# Reading the interface between a minibinder and PqqD

An asparagine just past the end of an exposed strand marks this site on PqqD, the bacterial peptide chaperone of pyrroloquinoline quinone biosynthesis. It offers hydrogen bonds through both backbone and side chain, next to a hydrophobic patch formed by helices.

Target sequence: MTTPHATPQAIPRLRRGVRCAYDRTRDTDVVLFPEGVLLLNPTASAVLDACDGATSIAAITHTLATEFHGVQATDILDLLTRLAARRVVDLD

Starting minibinder, 89 residues: SALRRERYREGNELFSFEVVESPDEVARALREAFEREAKRPDPDIDFLFDLVDKMVSVKERAGLDTDELRGLYEFTRRLRRRKKARKAQ

Computed backbone of the complex, before any changes:
Amino acid sequence: MTTPHATPQAIPRLRRGVRCAYDRTRDTDVVLFPEGVLLLNPTASAVLDACDGATSIAAITHTLATEFHGVQATDILDLLTRLAARRVVDLD
Amino acid sequence: SALRRERYREGNELFSFEVVESPDEVARALREAFEREAKRPDPDIDFLFDLVDKMVSVKERAGLDTDELRGLYEFTRRLRRRKKARKAQ
Repeated sequence: MTTPHATPQAIPRLRRGVRCAYDRTRDTDVVLFPEGVLLLNPTASAVLDACDGATSIAAITHTLATEFHGVQATDILDLLTRLAARRVVDLD
Repeated sequence: SALRRERYREGNELFSFEVVESPDEVARALREAFEREAKRPDPDIDFLFDLVDKMVSVKERAGLDTDELRGLYEFTRRLRRRKKARKAQ
């Protein structure tokens, strides 16, 4: 519990009170969470759409690699680690 | 208090996000989410109440007026009554 780092076998999920939505003013996806709002680029949005509590980071990586160029598990781990630090996702 | 940054970027080149810190922008994003959820065929009533509560909290902490949010709260209460009436049939 001393590190928020996940392995590719971890199964991420959105924390309680977190919801994805769309911001028309910025024409971009957003994450609503208790402490505030994040604006997501399209690739980050796709990662969070896959955080269903049933899909490992490794599986998310494989799926996104078919949709976007240059996807690596380490990039997704870094994103999710940052989001976990903000209490947006739960990695454990 | 220190001058708040309106927003700033985190992440890497491929996967990034911006943190929004302006109370007005946060409240506006919450309202857009409310309006989008309220238009769905079967809106999540608990989520709508949560969104209104968050909008009030953000505005109150920033010293902003919350009077217009009463309408959203009453709208959500009406949706709840309508949903309960359908289940009773």

In the starting model, the binder's second strand paired with the target's strand from V37 to that asparagine, N41, while its first two helices faced the region around target R19 to R26. All structures and outcomes here were computed by predicting and comparing complexes, and none was measured. Each round mutated the best design so far.

## Round 1: A33E+E37Y

A33E+E37Y, in the binder's first helix, had a neutral influence on predicted binding. Binder A33 had only grazed target A21 and L32, whereas E33 rested against L39. Binder Y37 exchanged the old salt bridge with target R19 for packing against R26. The pose shifted too, so binder E25 lost its salt bridge to target R26 while binder E21 gained one to R86. These changes may have offset each other, and the starting design was kept.

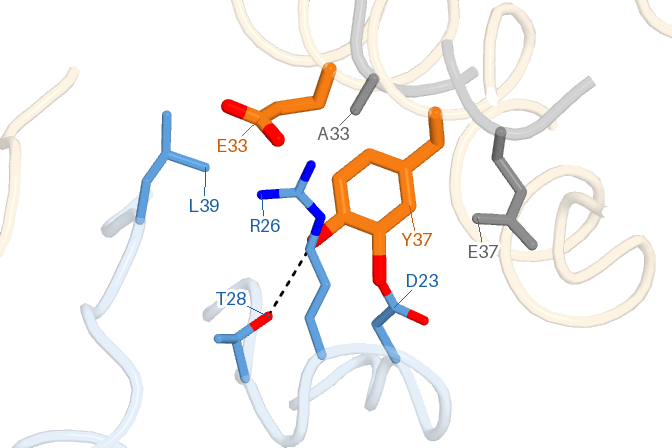
A33E+E37Y near target D23, R26 and L39, with the old binder laid onto the new pose, old side chains in gray, new ones in orange and target residues in blue. Here and below, any dashes link polar atoms that lie close in one sampled model; a bond that most other predictions lack is treated as absent in the text.

## Round 2: F15T

In terms of predicted binding, F15T made the binder inferior to the starting design. From a binder loop, F15 had nestled among target T43, V47, V71, D75, I76 and L79. The variant could not be placed reliably, perhaps because a small, polar threonine cannot fill this largely hydrophobic patch. Phenylalanine stayed.

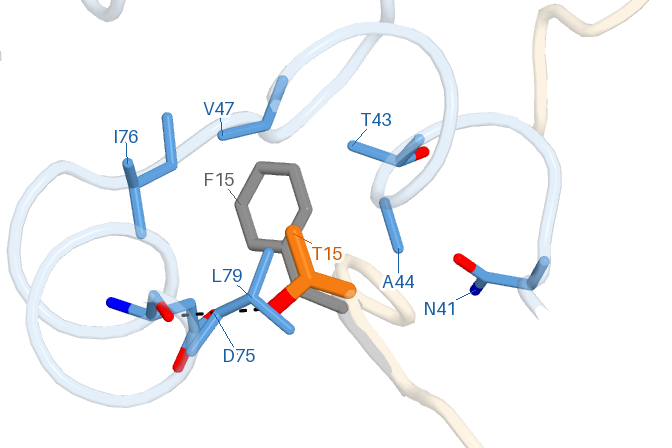
F15T with target T43, V47, I76 and L79.

## Round 3: E18M

Variant E18M showed essentially no change in computed affinity. Either residue in the binder's second strand paired with target L39 backbone to backbone, an interaction that many side chains can support. Packing against L39 was lost, while binder K54 settled against target P34. The preserved pairing probably explained the tolerance, and the mutation was not carried forward.

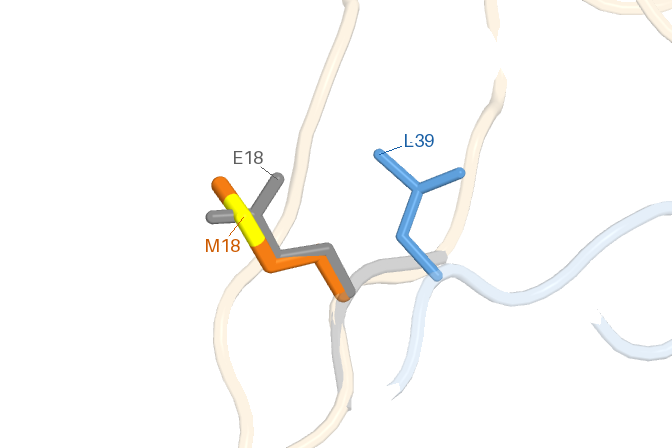
E18M beside target L39.

## Round 4: S16E

The S16E mutation compromised predicted affinity. Binder S16, in the second strand, had hydrogen-bonded to target N41 through both its backbone and its hydroxyl. No dependable pose emerged with glutamate, whose longer, charged side chain presumably could not reproduce that close fit. Serine was retained.

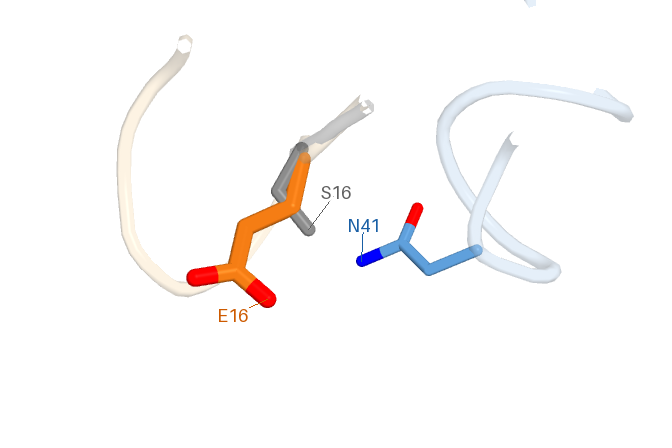
S16E beside target N41.

## Round 5: K54R

K54R, in the binder's second helix, strongly favored binding in the model. Lysine had only brushed target G17, F33 and P34. Arginine hydrogen-bonded to the backbones of G17 and F33 and lay against F33 and P34. Its flat guanidinium group can donate hydrogen bonds in several directions, which likely let it bridge backbone carbonyls that lysine could not. This variant became the best design so far.

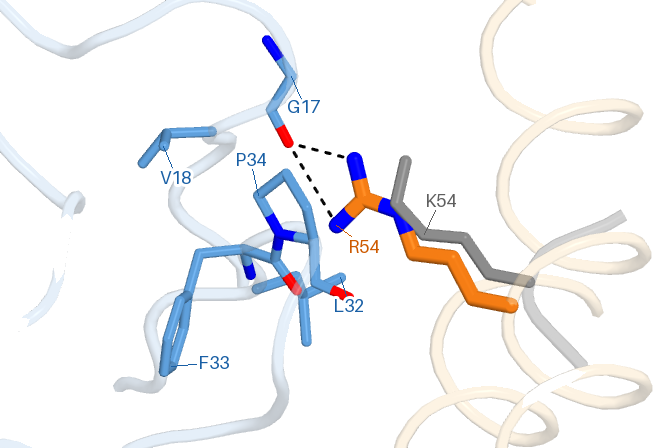
K54R with target G17, F33 and P34.

## Round 6: N12G+S16E

N12G+S16E was predicted to leave the binder inferior to the best design so far. Glycine removed the hydrogen bond from binder loop residue N12 to target D75. Binder E16 kept the backbone bonds to target N41, but packing replaced the side-chain hydrogen bond. Binder R7 and Y8 also let go of target L39 and R86, although binder R5 reached F68. The loss agreed with round 4, but the share due to N12G could not be separated. Both were dropped.

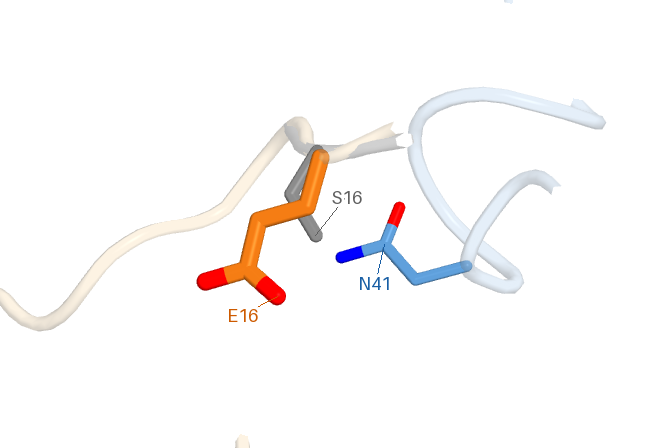
The S16E mutation of this pair, beside target N41.

## Round 7: R54F

Variant R54F registered a loss in computed affinity. The ring lay against target G17, L32, F33 and P34, and binder V26 and L30 gained packing of their own. Phenylalanine's side chain cannot donate hydrogen bonds, however, and the added packing apparently did not repay the loss of those to the target's backbone. Arginine stayed.

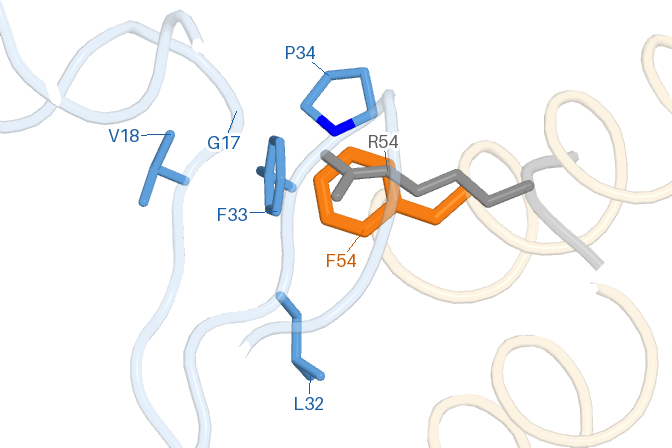
R54F with target G17, L32, F33 and P34.

## Round 8: V20A+R54E

The V20A+R54E mutations severely compromised predicted affinity. Binder V20, in the second strand, had covered target V37 and L39, and R54 had held the backbones of target G17 and F33. Alanine offers less hydrophobic surface, and glutamate cannot donate to carbonyls. Either could have hurt, but the pose was too uncertain to interpret, and neither was kept.

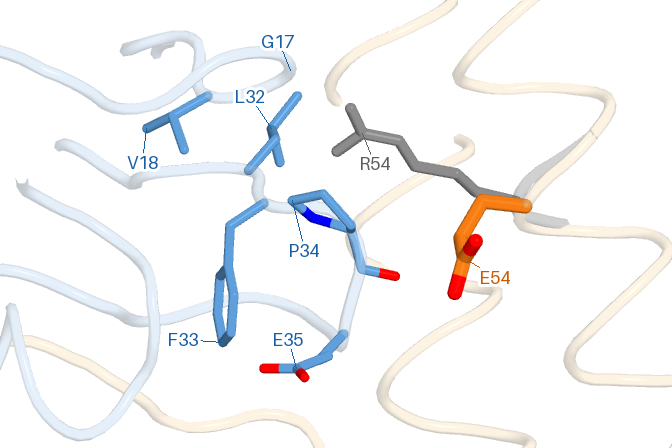
R54E near target G17, F33, P34 and E35, with the variant laid onto the earlier design's pose.

## Round 9: R36N

R36N, in the binder's first helix, greatly favored modelled binding. Arginine had leaned on target Y22 while holding its positive charge close to target R24. Asparagine made little contact with either, and binder E32 gained a hydrogen bond to the backbone of target T25. Relief of charge repulsion was the likely benefit, suggesting that a contact can cost more than it contributes. R36N joined K54R in the best design so far.

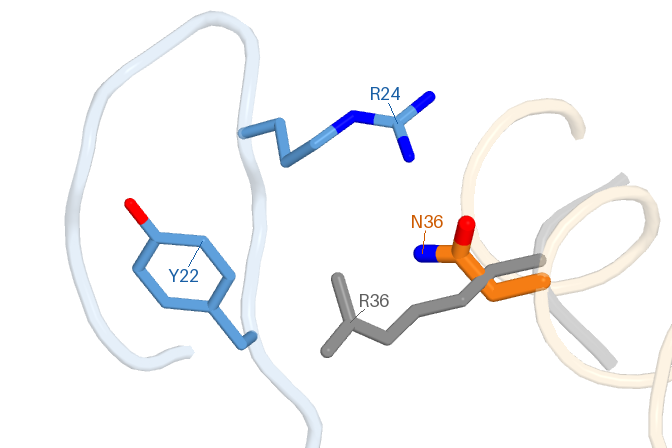
R36N with target Y22 and R24.

## Round 10: E25G

For predicted binding, E25G made the binder far inferior to the best design so far. The salt bridge from this first-helix position to target R26 disappeared, as did the one between binder R28 and target D23, along with some packing by the binder's strands. Glycine also tends to destabilize helices, which may have spread the damage. Glutamate was retained.

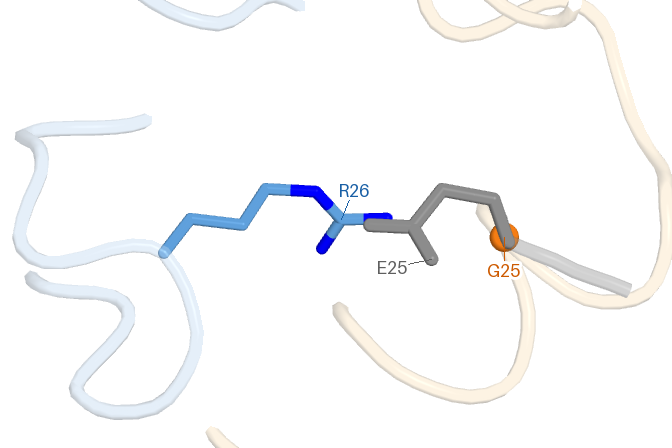
E25G beside target R26.

## Round 11: E32R

Variant E32R showed a large loss in computed affinity. Binder E32, in the first helix, had hydrogen-bonded to target R24 and T25 despite lying near the like charge of D23. Arginine formed a salt bridge with D23 but approached the positive target R26, and binder R28 lost its hold on D23 and T25. The new arginine seemingly competed with its own neighbor in an already positive area, and it was rejected.

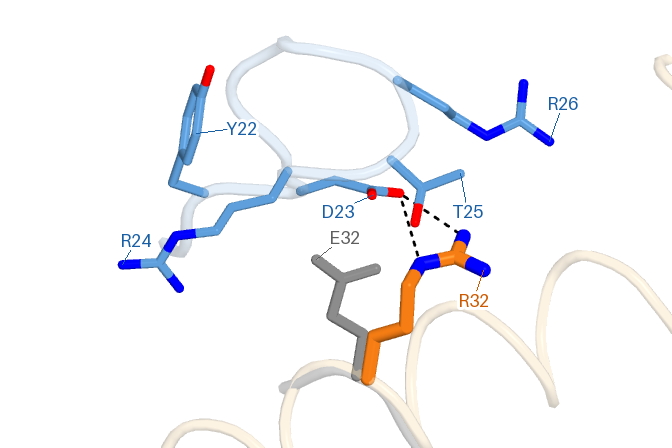
E32R with target D23, R24, T25 and R26.

## Round 12: E32Q

The E32Q mutation reduced predicted affinity. Glutamine removed the like-charge pairing with target D23 but hardly engaged D23, R24 or T25, and binder R54 no longer rested on target P34. The contacts did not reveal whether the local or the distant change mattered. E32 stayed.

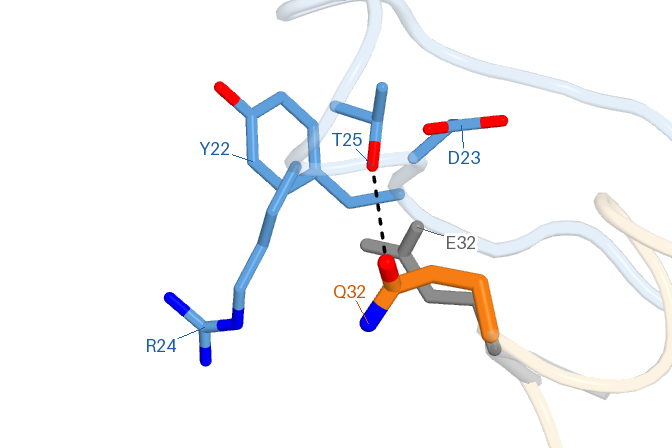
E32Q with target D23, R24 and T25.

## Round 13: A29I+D50Q

A29I+D50Q, in the binder's first and second helices respectively, favored predicted binding. Binder I29 sat against target V37, as alanine had, while Q50 just skimmed target G17, where aspartate had made no lasting contact. Some contacts with target L40 and R86 were lost. A larger hydrophobic side chain or the removal of a charge might have helped, but the contacts gave no clear explanation and neither mutation was tested alone. Both entered the best design so far.

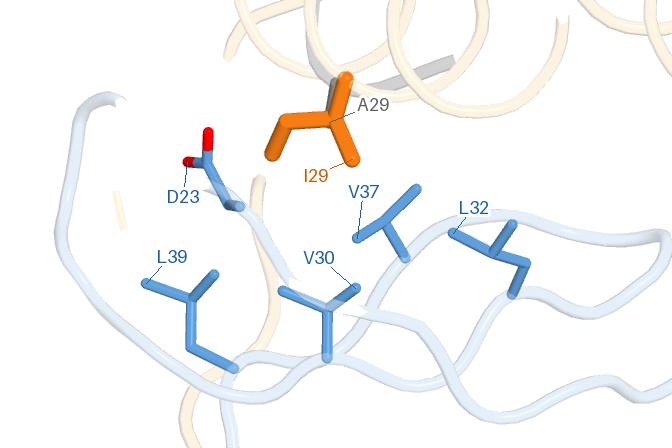
A29I with target V30, L32, V37 and L39.

## Round 14: F47K

F47K made the binder's expected affinity far inferior to that of the best design so far. Binder F47, in the second helix, had lain against target R19, whereas lysine met A21. Binder I29 and F17 gained packing, but E25 and R28 lost their salt bridges. An aromatic ring suits the flat face of an arginine, while another positive charge was probably repelled, disturbing the neighboring helix. Phenylalanine was kept.

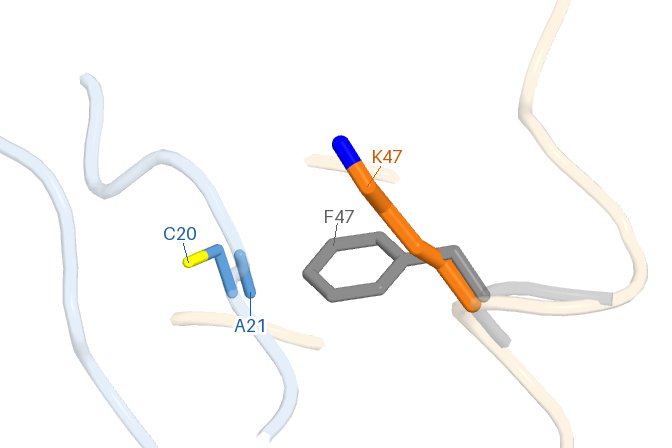
F47K near target C20 and A21, with the old binder laid onto the new pose.

## Round 15: F15M+E37S

Variant F15M+E37S showed no appreciable change in computed affinity. Binder M15 reached the same patch as phenylalanine, apart from target L64. Binder E37 had by then been only marginally in touch with target R19, so serine gave up little. Unlike threonine, methionine was plausibly long and hydrophobic enough for the patch, although the paired mutations could have masked each other. Neither was adopted.

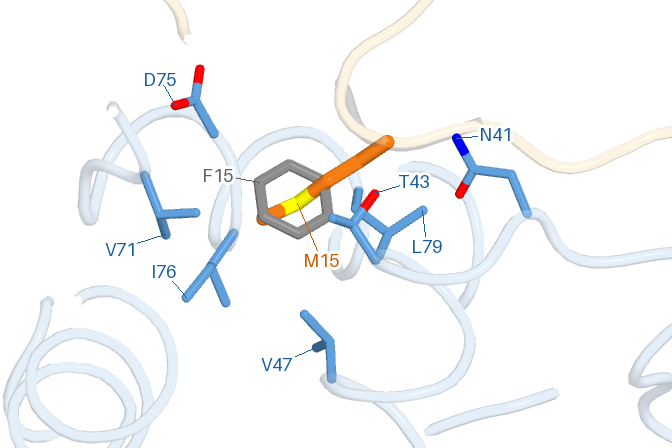
F15M with target T43, V47, V71, I76 and L79.

## Round 16: E32A

The E32A mutation spared predicted affinity. Alanine gave up the packing and backbone hydrogen bond with target R24, but also escaped the like charge of D23, and these effects may have cancelled. Glutamate was thus dispensable in this design. Why glutamine had fared worse remained unclear, though it was tested before A29I+D50Q. The best design so far was unchanged.

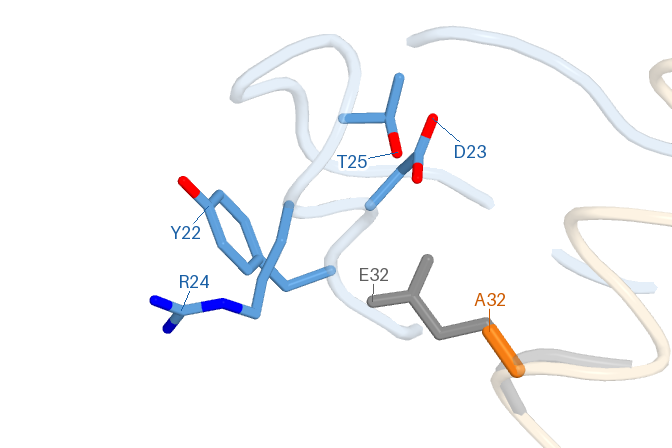
E32A with target D23, R24 and T25.

## What the predictions favored

The overall best design carried A29I+R36N+D50Q+K54R. It had a confidently modelled interface and far better predicted binding than the start.

Final sequence: SALRRERYREGNELFSFEVVESPDEVARILREAFENEAKRPDPDIDFLFQLVDRMVSVKERAGLDTDELRGLYEFTRRLRRRKKARKAQ

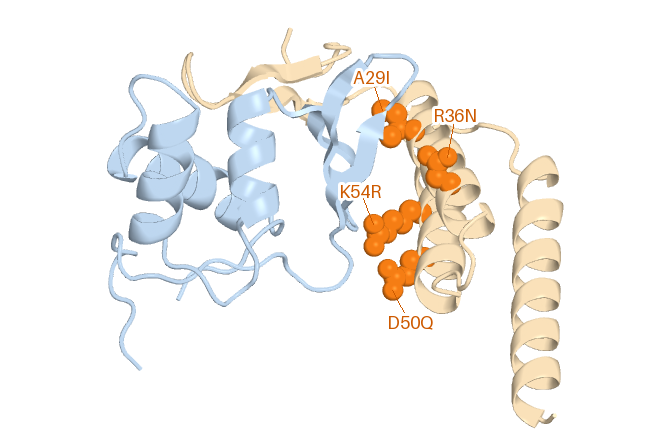
The final complex, with the target in pale blue, the binder in pale orange and the side chains of A29I+R36N+D50Q+K54R as orange spheres.

The predictions favored a binder whose strand from S16 to V20 paired with target V37, L39 and N41. Serine suited position 16, while position 18 accepted glutamate or methionine. Large hydrophobic side chains at binder positions 15 and 17 covered the target's helical patch around L79, and V20 and I29 covered target V37, although isoleucine was only assessed together with Q50.

On the binder's helices, the models preferred arginine at 54 to bond with the backbones of target G17 and F33, an aromatic ring at 47 against target R19, and glutamate at 25 opposite target R26. Binder R28 paired with target D23, and neutral asparagine at 36 suited the approach to target R24.

The predictions argued against positive charges at binder positions 32, 36 and 47, all near target arginines. They also disfavored a small polar residue at 15, glutamate at 16, glycine at 25, glutamine at 32, and trading the hydrogen bonds at 54 for packing alone.